Designing an antibody against ribosomal protein L22

The surface covered by this antibody lay on 50S ribosomal protein L22 from Cytomitobacter. It took in parts of two helices, the loop following one of them, short stretches of strand and both ends of the chain, and it mixed aspartates with hydrophobic side chains and exposed backbone.

The target sequence: MINRFVVAKSNKIYGKPFCFQMIARSMSGCDAHRVVGALDHMPGKYARILKTLVDSAIANAMDKGIDGSLIVDEVVVGRGKYLKRIEFKGRGRVGTKYRPFSNIRVVLKNV

The starting antibody Fv, with its heavy-chain and light-chain variable domains: VH: EVQLVQSGAEVKKPGASVKVSCKASGYIFTYDYMHWVRQAPGQGLEWMGRINTRKGKTNYAQKFQGRVTMTRDTSISTAYMELSRLRSDDTAVYYCAREDLRYWGQGTLVTVSS VL: QSVLTQPPSVSEAPRQRVTISCSGSSSNIGVEDVHWYQQLPGKAPKLLIYYNNKRPAGVSDRFSGSKSGTSASLAISGLQSEDEADYYCAAPDSSTETWVFGGGTKLTVL

Backbone model:
């Protein structure tokens, strides 16, 4: 049985899961080459990080000797831990600062 | 639009070498293997080998081991196939192809004659 | 010498159905997917069927493929004169880490 799926994942990525999910929703079902091209034209760290993951998944496929068309089968964005931080806002006030982290899994399918 | 454009026809003498180029456009060159397939006049298709364009690793058909060299230049999105110690039975049309042989170049006629 | 075995030729009348066989081994067709190519006279090969039974965009549903065991089959229904061509099967070979072709089948529409 031929394994037609290839995975790349990265955990504890600094970034909001919602922002990754907004981009990821448009990736599913699309040709991986086109997805990388589209992400390359988008500004911001969220696009860059997703592009790097798709590139890694493609490299993993080639390392396995997989040839042919690759589509994005799914992009799973999970909520990672957040880092709670106390900051002082002056005049005796105290605020809370959150540093969100995400876990991302990109699955490509050889079609 | 995916395009694979090959170098022009060549005439060679026995014992010489030939190097055929295949320039790719319309996709990210380093995301796919490049294959080379030949077809002698009136004969069937014969797979020669492939190259991982990202890392340069090659796989050759046993028949061509020791005579074929496949390379690429990622800066110009071009793959190369060089066949050495040519014989008259190497006369063929040479094709590059990608994506499980889905997209093919136009072919390059190499004629080996004395 | 092709690694995959195809009949050298097949023929059938217009509007009828023809099948083209492709016989391989446990190291290729038995464990790998089969692809089919159509080659019109003087042209480069064109992908017709990939991954045993899938058609690329623009290929008529008159063409279908199947695989069973170490053999594959291309079926062409509703034969038309423009279907006259050479047809090749191909597959990876896991034992050699190479690709192998069939010898080709010339289809004649009578």
């Amino acid at each position: 049985m031929i394994n037609r799926f290839v995975v790349a994942k990265s955990n504890k990525i600094y970034g909001k899961p919602f922002c990754f999910q907004m981009i990821a929703r448009s990736m599913s079902g699309c040709d991986a080459h086109r997805v990388v091209g589209a992400l390359d034209h988008m500004p911001g760290k969220y696009a860059r990080i997703l592009k790097t993951l798709v590139d890694s998944a493609i490299a993993n496929a080639m390392d396995k000797g997989i040839d042919g068309s690759l589509i994005v089968d799914e992009v799973v964005v999970g909520r990672g831990k957040y880092l709670k931080r106390i900051e002082f806002k002056g005049r005796g006030r105290v605020g809370t600062k959150y540093r969100p982290f995400s876990n991302i899994r990109v699955v490509l399918k050889n079609v | 639009e995916v395009q694979l454009v090959q170098s022009g026809a060549e005439v060679k003498k026995p014992g010489a070498s030939v190097k055929v180029s295949c320039k790719a456009s319309g996709y990210i060159f380093t995301y796919d293997y490049m294959h080379w397939v030949r077809q002698a006049p009136g004969q069937g298709l014969e797979w020669m080998g492939r190259i991982n364009t990202r890392k340069g690793k090659t796989n050759y058909a046993q028949k061509f081991q020791g005579r074929v060299t496949m390379t690429r230049d990622t800066s110009i999105s071009t793959a190369y196939m060089e066949l050495s110690r040519l014989r008259s039975d190497d006369t063929a049309v040479y094709y590059c192809a990608r994506e499980d042989l889905r997209y093919w170049g136009q072919g390059t006629l190499v004629t080996v004659s004395s | 010498q092709s690694v995959l075995t195809q009949p050298p030729s097949v023929s059938e009348a217009p509007r009828q159905r023809v099948t083209i066989s492709c016989s391989g081994s446990s190291s290729n067709i038995g464990v790998e997917d089969v692809h089919w190519y159509q080659q019109l006279p003087g042209k480069a090969p064109k992908l017709l069927i990939y991954y045993n039974n899938k058609r690329p965009a623009g290929v008529s549903d008159r063409f279908s493929g199947s695989k069973s065991g170490t053999s594959a089959s291309l079926a062409i229904s509703g034969l038309q004169s423009e279907d006259e061509a050479d047809y090749y099967c191909a597959a990876p070979d896991s034992s050699t880490e190479t690709w192998v072709f069939g010898g080709g089948t010339k289809l004649t529409v009578l």

Residues are numbered sequentially along each chain, not by an antibody convention. Each variant was made from the best design so far, called the parent sequence, and compared with it. All structures and shifts in binding were predictions, not measurements.

Heavy-chain Y33Q, in CDR-H1, scored far below the starting design. The tyrosine had rested against target Met62, Gly65 and Asp67 and hydrogen-bonded to the backbone of Met62. Glutamine can also form hydrogen bonds, but it probably lacked the reach and broad ring needed to cover this helix end. The variant could not be placed reliably on the target, so its own contacts were unknown.

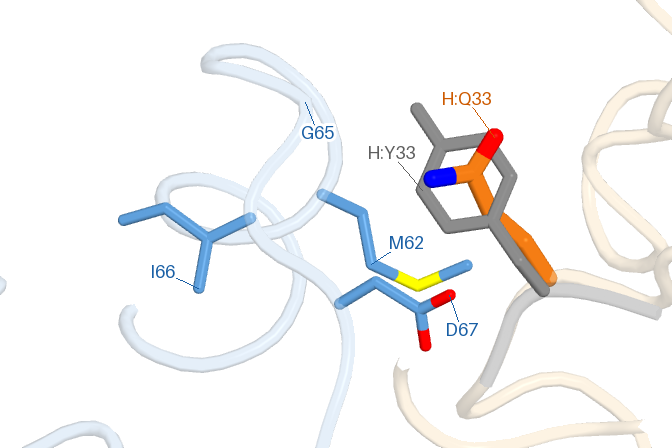
Heavy-chain Y33Q laid onto the parent's pose near target Met62, Gly65 and Asp67, with the old side chain gray, the new one orange and target residues blue. The close-ups each come from a single predicted structure, whose polar contacts are dashed; the description keeps to bonds found in a majority of the models.

With light-chain E32V, in CDR-L1, the modelled interaction became much weaker. The glutamate had lain against target Ile2. Valine might seem a natural partner for isoleucine, yet no dependable binding arrangement emerged, and the original contact did little to explain so large a loss.

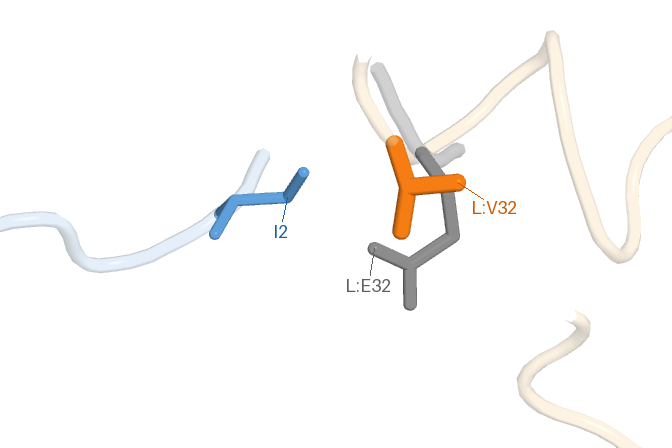
Light-chain E32V superimposed on the parent's pose beside target Ile2.

Heavy-chain T53E, in CDR-H2, was predicted to be severely damaging. Threonine had only grazed target Met62, and the variant's position on the target was uncertain. One possibility is that a longer, negatively charged side chain was hard to accommodate near a helix that already carried aspartates.

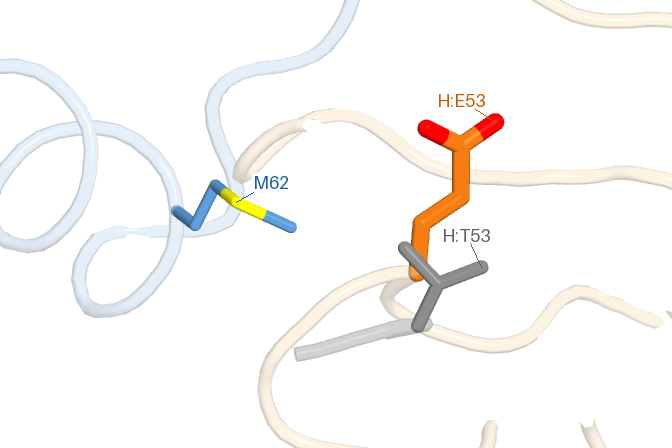
Heavy-chain T53E overlaid on the parent's pose next to target Met62.

The calculation disfavored heavy-chain I28V, in CDR-H1. Isoleucine had made a hydrophobic contact with target Val36, which valine, one carbon smaller, may have reached less well. Without a trustworthy model of the variant complex, that explanation stayed tentative.

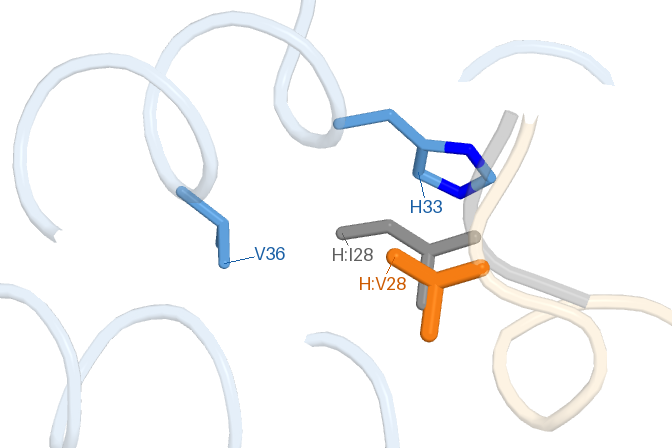
Heavy-chain I28V with target His33 and Val36.

Heavy-chain D100G, in CDR-H3, made the modelled interaction much stronger. The aspartate had pressed against target Asp67 and Gly68, and its backbone hydrogen bond to Asp67 came at the price of holding two negative charges close together. Glycine gave up the packing but kept the bond, which needed no side chain. Relief from repulsion was the likely benefit, though glycine's backbone freedom may also have helped. This variant became the parent sequence.

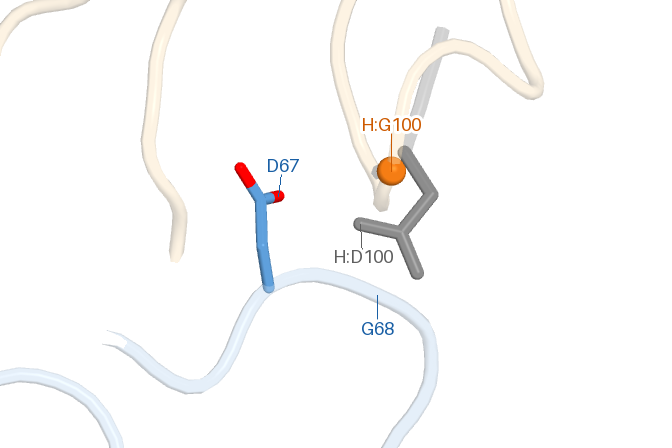
Heavy-chain D100G beside target Asp67 and Gly68.

Next door, heavy-chain E99N scored above the new parent sequence. Glutamate had contacted target Gly68 and Ser69, with a hydrogen bond to the serine. Asparagine kept that bond, stayed against Gly68 and added hydrogen bonds to the backbone of both target residues. A short, neutral amide that can both donate and accept apparently suited this exposed backbone better than a carboxylate did. The change was carried forward, giving heavy-chain E99N+D100G.

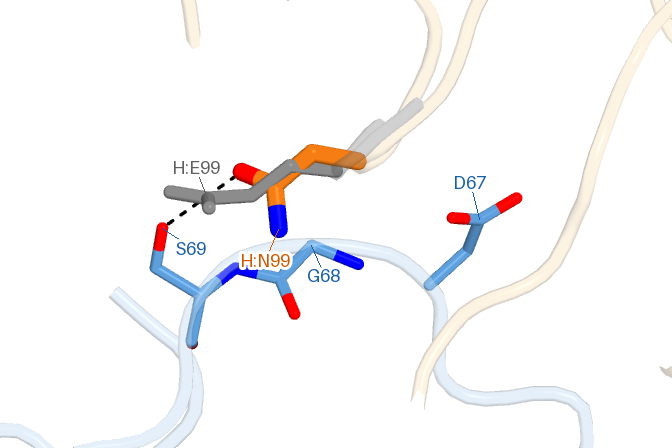
Heavy-chain E99N alongside target Asp67, Gly68 and Ser69.

Heavy-chain Y31R, in CDR-H1, was strongly disfavored by the calculation. Tyrosine had spanned target His33, Val36, Asp55 and Ile58 while hydrogen-bonding to Asp55. Arginine formed a salt bridge with Asp55, still touched Ile58 and bonded through its backbone to His33, but no longer packed against His33 or Val36. Nearby, heavy-chain Ile28 lost target Val36, and heavy-chain Arg54 left target Met62 and switched its salt bridge from Asp55 to Asp63. The new charge pair thus seemed to displace an existing one while costing hydrophobic contact.

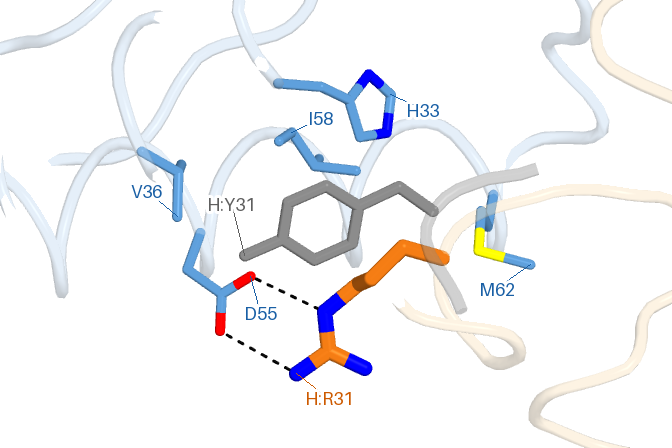
Heavy-chain Y31R among target His33, Val36, Asp55, Ile58 and Met62.

Light-chain P56H, in CDR-L2, left predicted binding essentially unchanged. Neither proline nor histidine made lasting contact with the target, which probably explained the indifference. The parent sequence kept its proline.

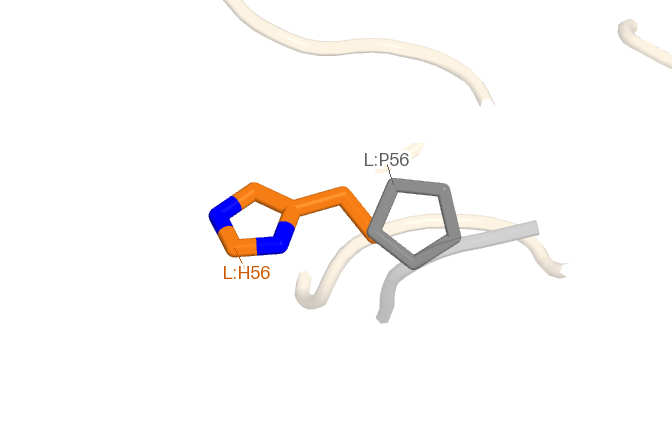
Light-chain P56H, with no target residue near enough to be drawn.

The modelled interaction weakened with heavy-chain R54Y, in CDR-H2. Arginine had done two jobs, lying along target Ala59 and Met62 while its charged tip paired with Asp55. Tyrosine could not form the salt bridge and merely brushed Ala59. A long, flexible, positive side chain appeared to fit this helix face better than a rigid ring.

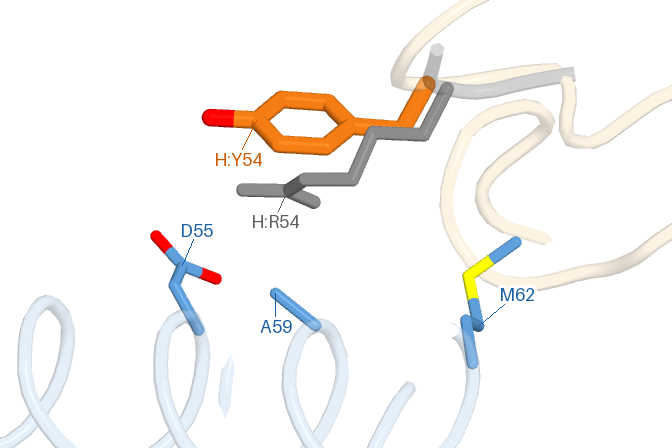
Heavy-chain R54Y with target Asp55, Ala59 and Met62.

Light-chain Y51L, in CDR-L2, was predicted to be tolerated, scoring about level with the parent sequence. Tyrosine had sat against target Arg4 and Val111 and hydrogen-bonded to Asn110 and the Val111 backbone. Leucine retained only the packing against Val111, while light-chain Glu32 gained a salt bridge to target Arg4. That bridge may have offset the losses, or the tyrosine's hydrogen bonds may have been worth little. The change was not adopted.

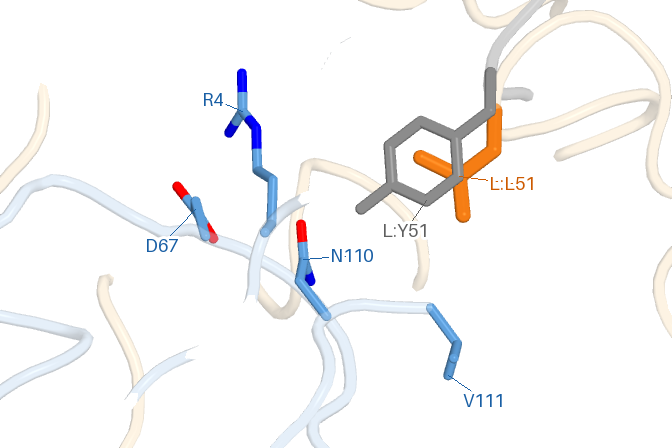
Light-chain Y51L near target Arg4, Asn110 and Val111.

Back in CDR-H3, heavy-chain N99F scored below the parent sequence. The phenyl ring touched target His33, Gly68 and Ser69, but could make none of asparagine's hydrogen bonds to the serine or the neighboring backbone. Together with the earlier glutamate, this suggested that the site rewarded neutral hydrogen bonding more than bulk or negative charge.

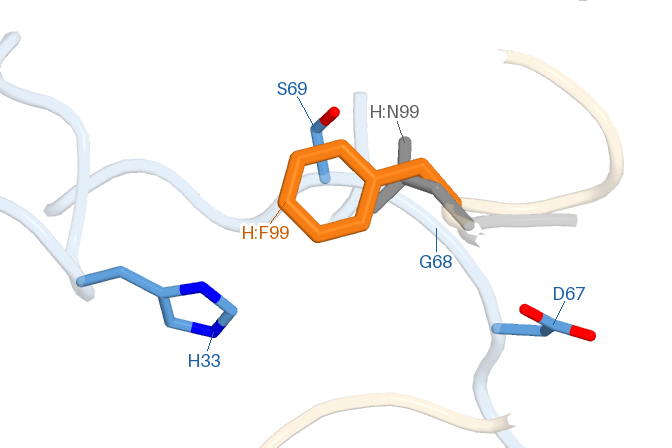
Heavy-chain N99F with target His33, Gly68 and Ser69.

Heavy-chain D32N, in CDR-H1, made no appreciable difference to the prediction. The aspartate had been close to the like charge of target Asp67. Asparagine removed that pairing but only skimmed target Met62 and Gly68, and heavy-chain Asn99 lost its hydrogen bond to the backbone of target Gly68. Any electrostatic relief was evidently small or cancelled out, and the parent sequence stayed as it was.

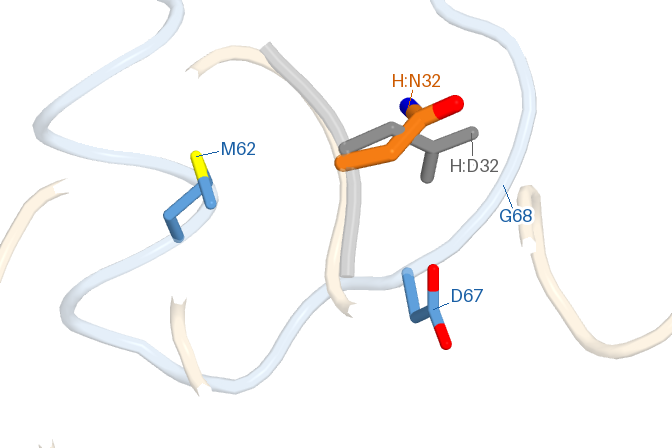
Heavy-chain D32N near target Met62, Asp67 and Gly68.

At the same position, heavy-chain D32E was predicted to be advantageous. Glutamate kept the negative charge but no longer held it next to target Asp67, and it settled against target His33. Heavy-chain Asn99 again lost its bond to the target Gly68 backbone. Since both replacements escaped the repulsion and gave up the same bond, glutamate's longer reach to the histidine was the likeliest difference between them. The parent sequence became heavy-chain D32E+E99N+D100G.

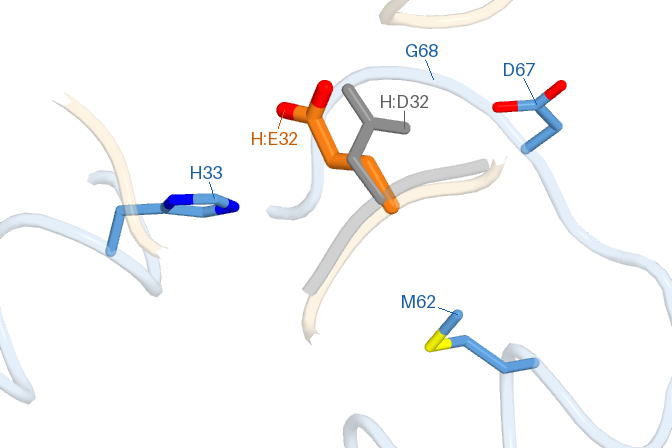
Heavy-chain D32E near target His33, Met62, Asp67 and Gly68.

The calculation was indifferent to light-chain V31S, in CDR-L1. Valine and serine each made only glancing contact with target Ile2, so trading a hydrophobic side chain for a polar one presumably put little at stake. Valine was retained.

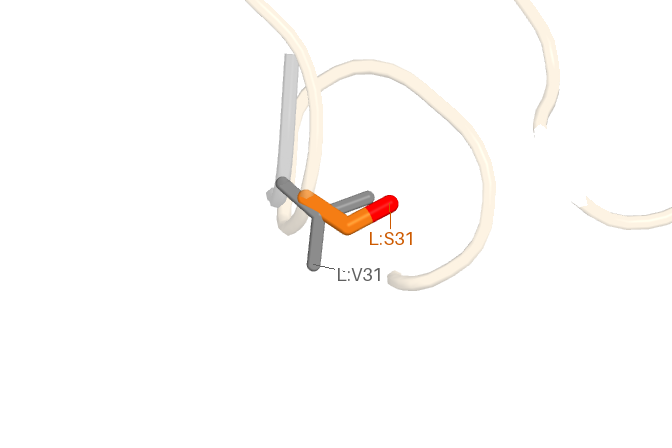
Light-chain V31S, with no target residue within drawing distance.

Heavy-chain N52M, in CDR-H2, scored about the same as the parent sequence. Both side chains leaned on target Met62, and in the variant heavy-chain Arg50 lost its hydrogen bond to the backbone of target Gly65. Whatever a more hydrophobic contact offered may have been balanced by that loss. The change was not carried forward.

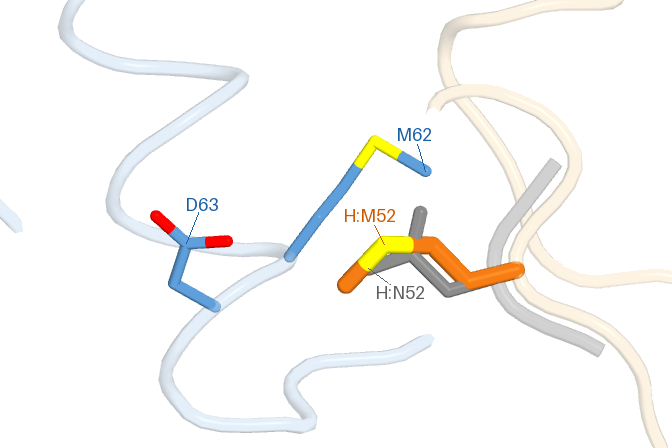
Heavy-chain N52M beside target Met62 and Asp63.

Heavy-chain Y31H was predicted to be damaging. Histidine preserved much of the tyrosine's role, packing against target His33, Val36 and Ile58 and hydrogen-bonding to Asp55, and it added a bond to His33. However, it no longer packed against Asp55, and heavy-chain Tyr27 and Glu32 both lost contact with target His33. As with arginine, the effects spread to neighbors, suggesting that the large tyrosine ring helped seat CDR-H1 as a whole.

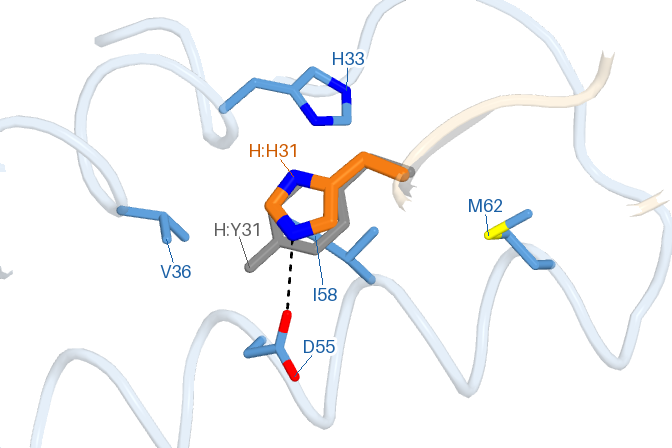
Heavy-chain Y31H among target His33, Val36, Asp55, Ile58 and Met62.

Heavy-chain R102H, in CDR-H3, gave a weaker modelled interaction. Arginine had hydrogen-bonded to target Ser69 and the backbone of Val111. Histidine, probably too short to cross the gap, made no persistent contact, and heavy-chain Tyr27 also came away from target His33. The arginine stayed.

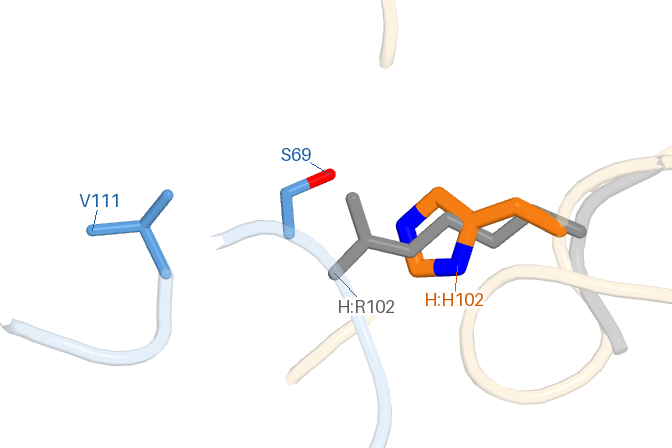
Heavy-chain R102H with target Ser69 and Val111.

The best design overall was heavy-chain D32E+E99N+D100G, with the light chain unchanged. It scored far above the starting design, and its interface was predicted with confidence.

Its sequence: VH: EVQLVQSGAEVKKPGASVKVSCKASGYIFTYEYMHWVRQAPGQGLEWMGRINTRKGKTNYAQKFQGRVTMTRDTSISTAYMELSRLRSDDTAVYYCARNGLRYWGQGTLVTVSS VL: QSVLTQPPSVSEAPRQRVTISCSGSSSNIGVEDVHWYQQLPGKAPKLLIYYNNKRPAGVSDRFSGSKSGTSASLAISGLQSEDEADYYCAAPDSSTETWVFGGGTKLTVL

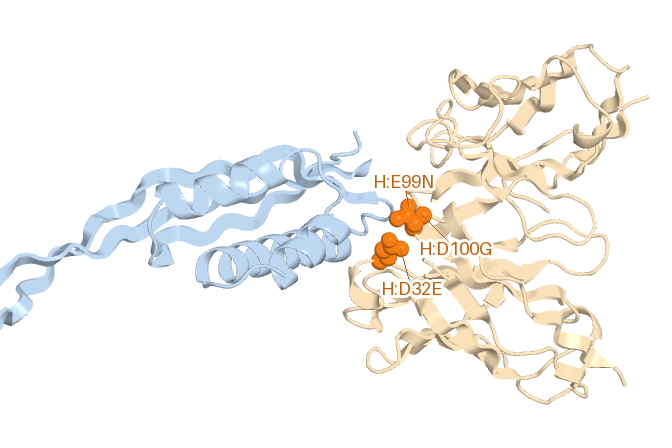
The whole final complex, with the target pale blue, the antibody pale orange and the side chains that differ from the start shown as orange spheres.

Along the target's helices, the predictions favored large side chains that combined packing with a polar anchor. Heavy-chain Tyr31 covered target His33, Val36 and Ile58 and bonded to Asp55, heavy-chain Tyr33 covered target Met62 and bonded to its backbone, and heavy-chain Arg54 paired with target Asp55. Reach also seemed to matter, with isoleucine preferred at heavy-chain position 28, by target Val36, and glutamate at heavy-chain position 32, by target His33.

Around target Asp67, Gly68 and Ser69, the predictions favored hydrogen bonding without a competing negative charge: glycine at heavy-chain position 100, asparagine at 99 and a long arginine at 102. Heavy-chain His35 and Arg50 also engaged target Asp67, and salt bridges joined heavy-chain Lys55 to target Asp63 and light-chain Asp33 to target Arg4, though no variant changed those residues.

The calculations argued against crowding target Asp67 with an acidic side chain, trading well-placed polar groups for aromatic bulk at heavy-chain positions 54 and 99, and replacing heavy-chain Tyr31 or Tyr33. For less clear reasons, they also favored keeping heavy-chain Thr53 and light-chain Glu32. Heavy-chain position 52 and light-chain positions 31, 51 and 56 accepted the replacements tried, without predicted gain.